Biochemist: What is the target?

Structural biologist: A HicA family toxin from a type II toxin-antitoxin system of Mucilaginibacter. The site is a set of strands and adjoining loops, with both charged and hydrophobic side chains.

Biochemist: The target sequence is MLTLTTHTLEKLEMLLKTSGYRVRYEKGNFKTGACLLQSSKMIVVNKFSNLESRIQSLVELLRELEIDHKQLDEKQIAFLHQLKQTNLQL

The starting minibinder, of 91 residues, is QNIFGIEFSDEEFEVAAKDIEQFSPEAALDILLRIALDEAENGVPLEEIKQLIAGIVVSLRYIRKKGIKIKKKDRRQIRKLRRLVRRLKAQ

Structure prediction before any mutation:
Amino acid sequence: MLTLTTHTLEKLEMLLKTSGYRVRYEKGNFKTGACLLQSSKMIVVNKFSNLESRIQSLVELLRELEIDHKQLDEKQIAFLHQLKQTNLQL
Amino acid sequence: QNIFGIEFSDEEFEVAAKDIEQFSPEAALDILLRIALDEAENGVPLEEIKQLIAGIVVSLRYIRKKGIKIKKKDRRQIRKLRRLVRRLKAQ
Repeated sequence: MLTLTTHTLEKLEMLLKTSGYRVRYEKGNFKTGACLLQSSKMIVVNKFSNLESRIQSLVELLRELEIDHKQLDEKQIAFLHQLKQTNLQL
Repeated sequence: QNIFGIEFSDEEFEVAAKDIEQFSPEAALDILLRIALDEAENGVPLEEIKQLIAGIVVSLRYIRKKGIKIKKKDRRQIRKLRRLVRRLKAQ
């Protein structure tokens, strides 16, 4: 369903950025591939994590977030709906 | 009052505390300092970096409660951030 490629990661990042989230890559001693700083509307992607872990973390975040569709194009809206409606087991 | 001279509500500290639960206090301090300094140096308004600073304050409180020494690098970054915050307040 989702391919584990840098293209997929870039689509997830763009979806978050278009939704008003800042995305930063930082070295960090944290368990997940990415995390949310809710107070600052910021996603921190772990530079030490692998591609699969990053994709999994961003998918999980996007499924939980209330994303404003106003800024999203049709492909992004369809992608978001795919993420929210699909039971992903990576 | 904290070392940055910024007032935070109990709610602001509560949200910041929840954000940093994902990290050890030392990791939170390091990450938040690097982000806040980068944004302050690039002209991000103080209001927009304020919550990062709240997370820094909470992280420092936890580090001190644990009796852990703040790393030399982090002390230098804290001093730099304090200077930048003073500059931003003066605008």

What kind of evidence do we have?

Structural biologist: Every structure and every effect on binding here is a computed estimate, presumably sensible, but never measured.

Biochemist: The first design swaps L to Y at position 32, in the binder's second helix, where leucine only grazes target L37.

Structural biologist: Predicted affinity is higher, so this becomes the parent sequence. Tyrosine rests against L37, probably because its ring spans a gap that leucine leaves open.

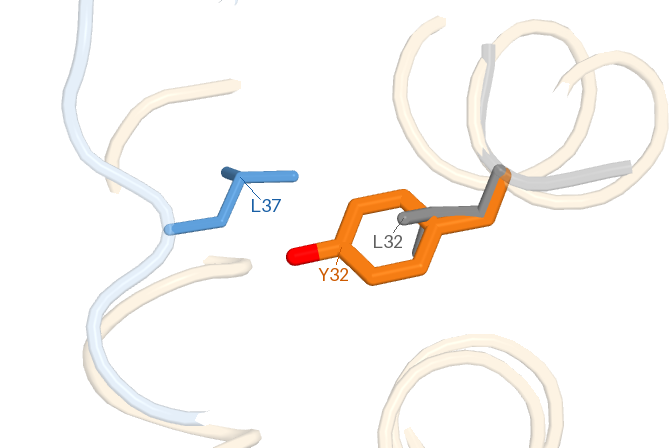
L to Y at position 32 beside target L37, with the old side chain gray, the new one orange and target residues blue. These views use one predicted model apiece and draw its polar contacts as dashes; the discussion ignores those that don't recur across predictions.

Biochemist: What about E to K at position 39? That second-helix glutamate forms a salt bridge with target R22.

Structural biologist: The swap is predicted to be severely damaging, and no reliable pose emerges. Presumably the charge reversal turns attraction to R22 into repulsion.

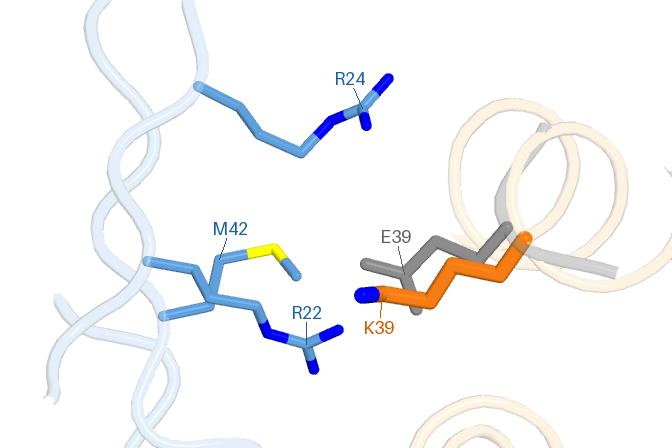
E to K at position 39, overlaid on the earlier pose, with target R22, R24 and M42.

Biochemist: In the first helix, D19 lies against target L37 and Q38, and hydrogen-bonds to the backbone of Q38 and S39 and to the serine side chain. What does D to E at position 19 do?

Structural biologist: The modelled interaction gets much weaker. The hydrogen bonds survive, but packing on Q38 goes, as do binder V15's contact with target S39 and binder I35's with target E26. The longer side chain may nudge the partners out of register.

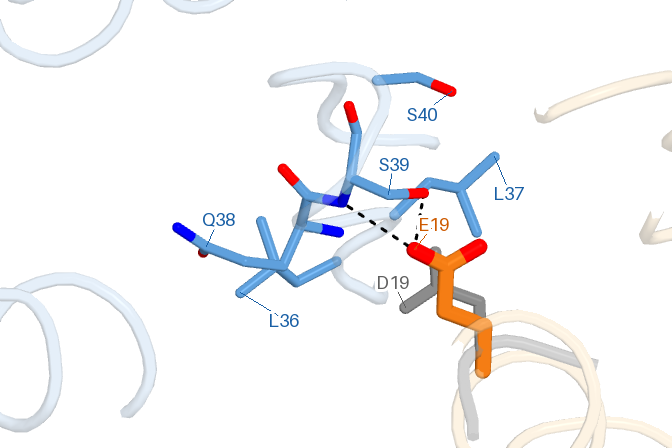
D to E at position 19, with target L36 through S40.

Biochemist: And A to H at position 27, in the second helix? Alanine just brushes target N29.

Structural biologist: Predicted affinity is lower. Histidine meets target G28 and N29 and hydrogen-bonds to the N29 backbone, so the contacts don't explain the loss.

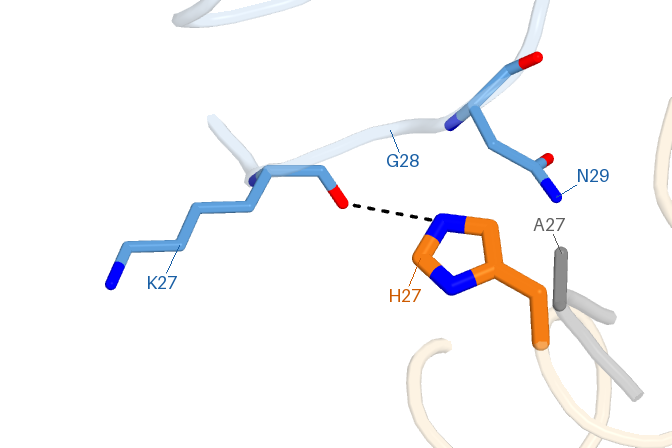
A to H at position 27, with target K27, G28 and N29.

Biochemist: Take D to S at position 19, again replacing the aspartate bonded to target Q38 and S39.

Structural biologist: That is predicted to diminish binding sharply. Serine hardly reaches target L36, L37 or Q38, and the hydrogen bonds vanish. It seems too short to stand in for the carboxylate.

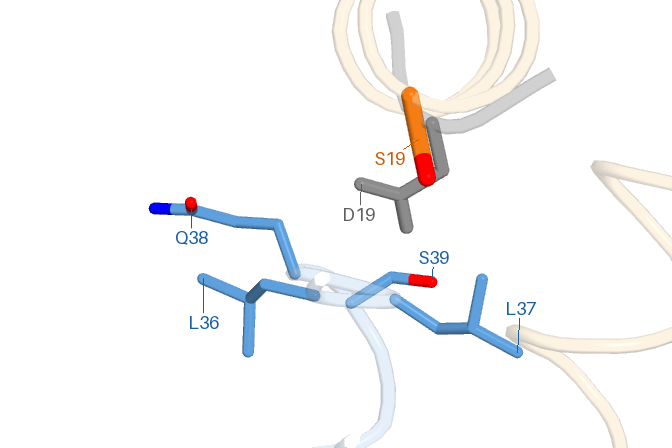
D to S at position 19, with target L36 through S39.

Biochemist: The binder's I35, in the second helix, sits against target R24, E26 and M42. How does I to E at position 35 fare?

Structural biologist: Predicted affinity is far lower. Glutamate forms salt bridges with target R22 and R24, but binder I31 leaves target F30, and binder R34 loses its bond to the target's K27 backbone. The new ion pairs probably cannot repay the burial of a charge and the shifted fit.

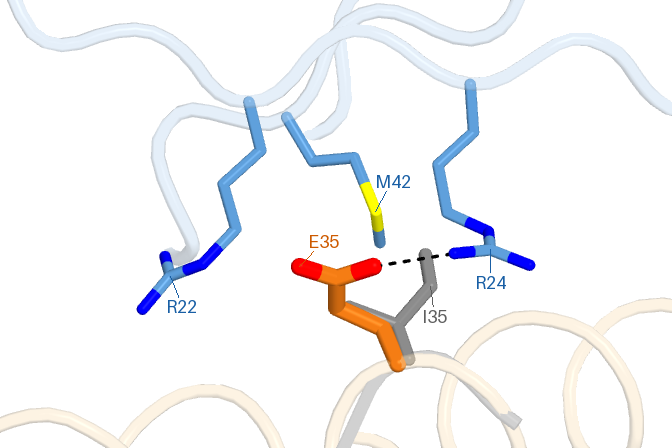
I to E at position 35, with the old binder overlaid on the new pose and target R22, R24 and M42.

Biochemist: One turn earlier, isoleucine leans on target F30. What happens with I to W at position 31?

Structural biologist: The modelled interaction gets far weaker, with no dependable pose. The indole may be too bulky for the space.

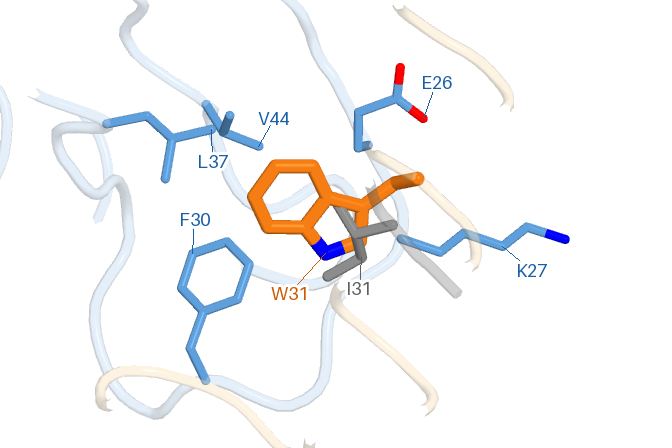
I to W at position 31, with target E26, K27, F30, L37 and V44.

Biochemist: And I to Y at position 31, at that same contact with F30?

Structural biologist: It too is predicted to be very damaging, and the binder's placement is uncertain. This spot apparently suits a compact hydrophobic group over a ring.

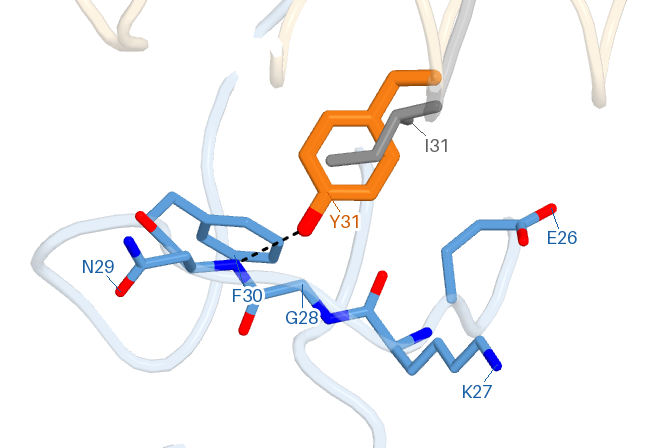
I to Y at position 31, with target E26 through F30.

Biochemist: Next is V to Q at position 15, where the first-helix valine touches target S39.

Structural biologist: The swap is predicted to be advantageous and joins Y32 in the parent sequence. Glutamine itself scarcely meets S39, while the backbone of binder E48 gains a hydrogen bond to target R22. Any benefit may be indirect.

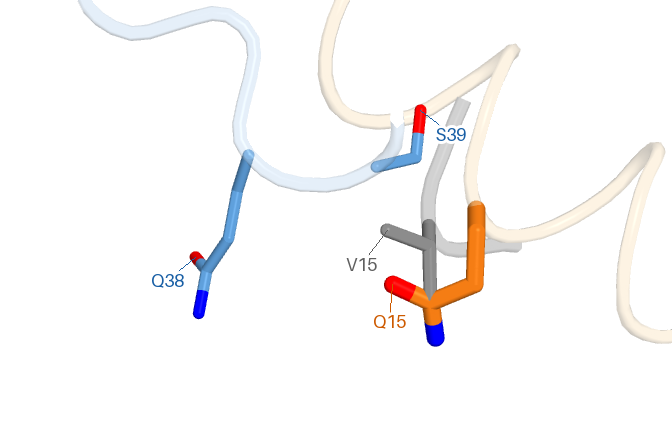
V to Q at position 15, with target Q38 and S39.

Biochemist: What does D to E at position 19 do in this parent sequence? Aspartate still contacts target L37 and bonds to Q38 and S39.

Structural biologist: Predicted affinity is lower. Glutamate keeps those contacts, but binder E48 loses its bond to target R22, and binder L52 leaves target S40. Again, the extra length seems to disturb the fit elsewhere.

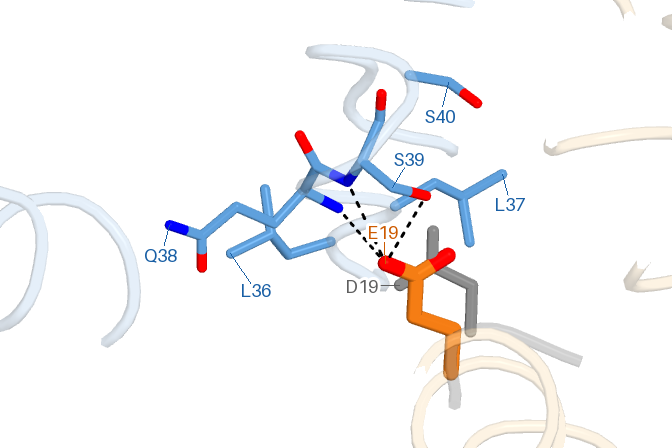
D to E at position 19, with target L36 through S40.

Biochemist: Consider I to F at position 35, replacing the isoleucine against target R24, E26 and M42.

Structural biologist: The modelled interaction weakens greatly. The ring extends to target L37 and V44 as well, but binder D38 stops packing on target R24, and the E48 bond goes. It may act as a wedge, so size seems to matter here along with hydrophobicity.

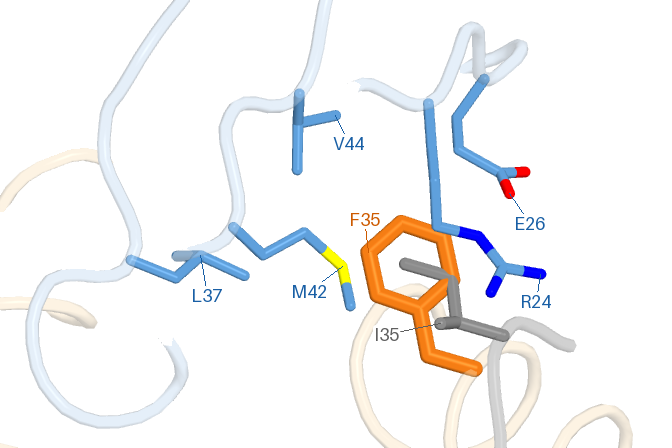
I to F at position 35, with target R24, E26, L37, M42 and V44.

Biochemist: How about I to E at position 31, the binder's contact with target F30?

Structural biologist: It is predicted to diminish binding markedly. The F30 contact disappears and the new carboxylate sits near target E26, where like charges probably repel.

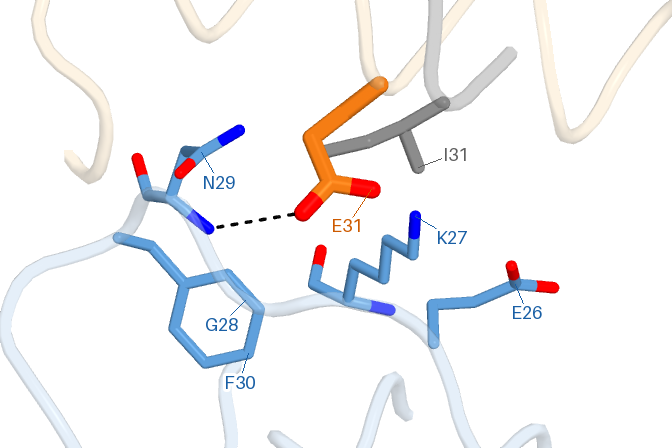
I to E at position 31, with target E26 through F30.

Biochemist: Binder Y32 covers target L37. What follows from Y to M at position 32?

Structural biologist: The modelled interaction gets weaker. Methionine still reaches L37, but binder D38 no longer packs on target R24. A rigid ring may support the interface better than either methionine or leucine.

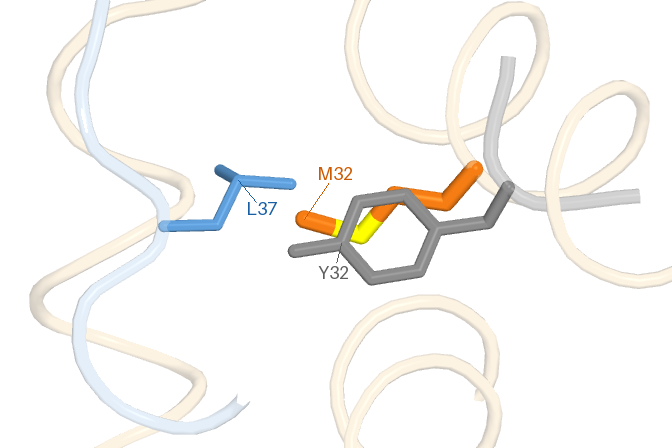
Y to M at position 32, with target L37.

Biochemist: And D to V at position 19, replacing the hydrogen-bonding partner of target Q38 and S39?

Structural biologist: Predicted affinity falls steeply. Valine touches target L37 but has no polar group for those bonds. Together with serine and glutamate, it suggests this position needs both a carboxylate and aspartate's length.

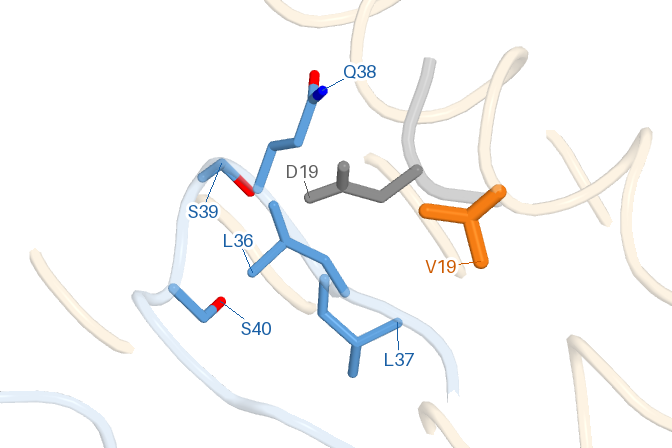
D to V at position 19, with target L36 through S40.

Biochemist: The binder's Q22, in the first helix, hydrogen-bonds to the backbone of target L36. What about Q to R at position 22?

Structural biologist: That is predicted to be highly damaging. Arginine only skims target F30 and C35, and the backbone bond is lost, as is the one from binder E48. Glutamine's amide probably fits the strand in a way the longer, charged group cannot.

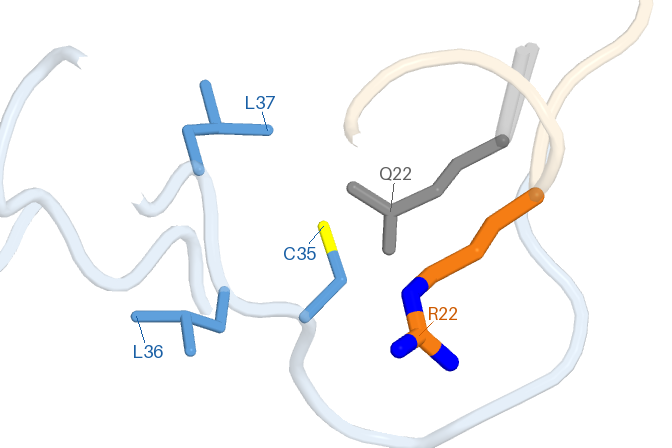
Q to R at position 22, with target C35, L36 and L37.

Biochemist: Take Y to D at position 32, where the ring lies on target L37.

Structural biologist: Predicted affinity is much lower, and no trustworthy pose results. A short, charged side chain is presumably a poor partner for leucine.

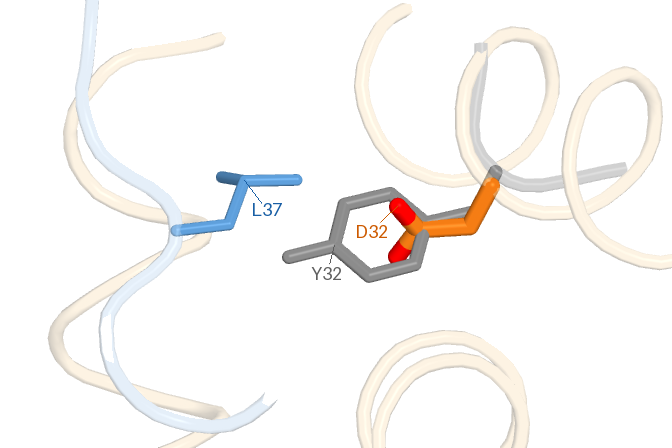
Y to D at position 32, with target L37.

Biochemist: In the third helix, binder Q51 touches and hydrogen-bonds to target S39. What does Q to G at position 51 do?

Structural biologist: It is predicted to boost binding and enters the parent sequence. Glycine makes little contact with target S39 or S40, but binder Q15 now settles against target Q38 and S39, and binder Q22 against target C35. Removing the side chain may let the target's loop sit closer.

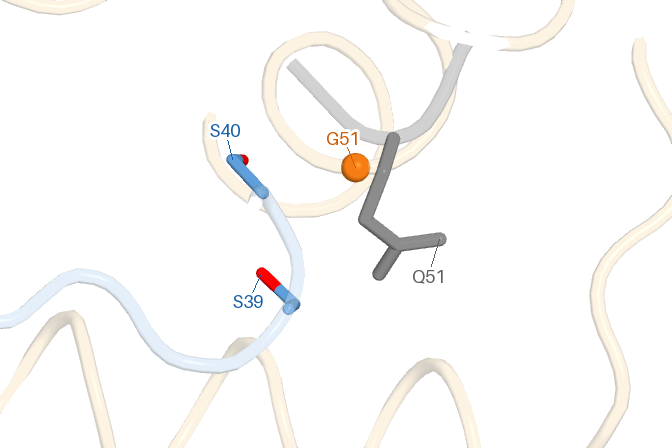
Q to G at position 51, with target S39 and S40.

Biochemist: With glutamine now against target Q38 and S39, what about Q to V at position 15?

Structural biologist: The swap is predicted to be tolerated, with essentially no change, so the parent sequence keeps Q15. Valine touches the same residues, and the backbone of binder G51 bonds to target S39. Glutamine's earlier advantage seems to depend on its surroundings.

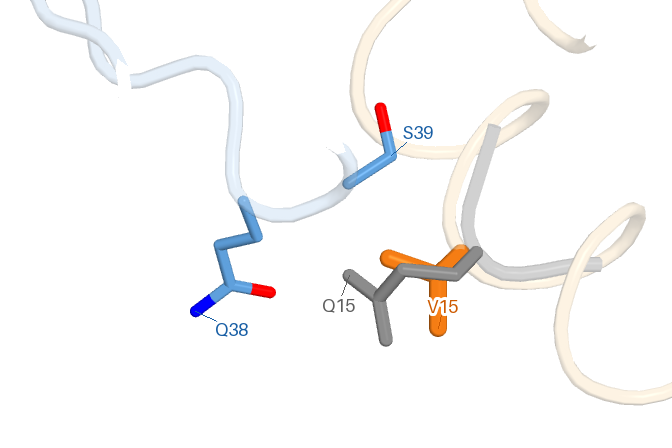
Q to V at position 15, with target Q38 and S39.

Biochemist: Which design is best overall?

Structural biologist: The one combining L to Y at position 32, V to Q at position 15 and Q to G at position 51. Its predicted affinity is far higher than the start's, and its modelled interface is a confident one.

Its sequence is QNIFGIEFSDEEFEQAAKDIEQFSPEAALDIYLRIALDEAENGVPLEEIKGLIAGIVVSLRYIRKKGIKIKKKDRRQIRKLRRLVRRLKAQ

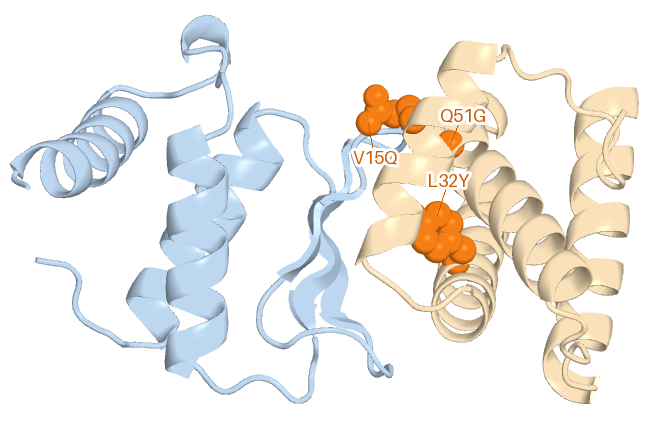
The final complex, with the target pale blue, the binder pale orange and side chains that differ from the start as orange spheres.

Biochemist: So what does this target want from a binder?

Structural biologist: The predictions favor a closely fitted hydrophobic core: I31 on target F30, an aromatic ring at position 32 on target L37, and I35 on target R24, E26 and M42. Around it, they favor D19 bonded to the target's Q38 and S39, Q22 bonded to the L36 backbone, and an acidic position 39 facing target R22. Position 51 does better with glycine than glutamine, and alongside that glycine, position 15 accepts glutamine or valine.

The binder's F23 and L52 also pack into the interface, and its R34 and D38 pair with target E26 and R24, although no swap probes them.

The predictions argue against rings at positions 31 and 35, acids at 31, 32 and 35, histidine at 27, positive charge at 22 or 39, and replacing D19, even with glutamate. Extra contacts appear to help only when the surrounding fit is preserved.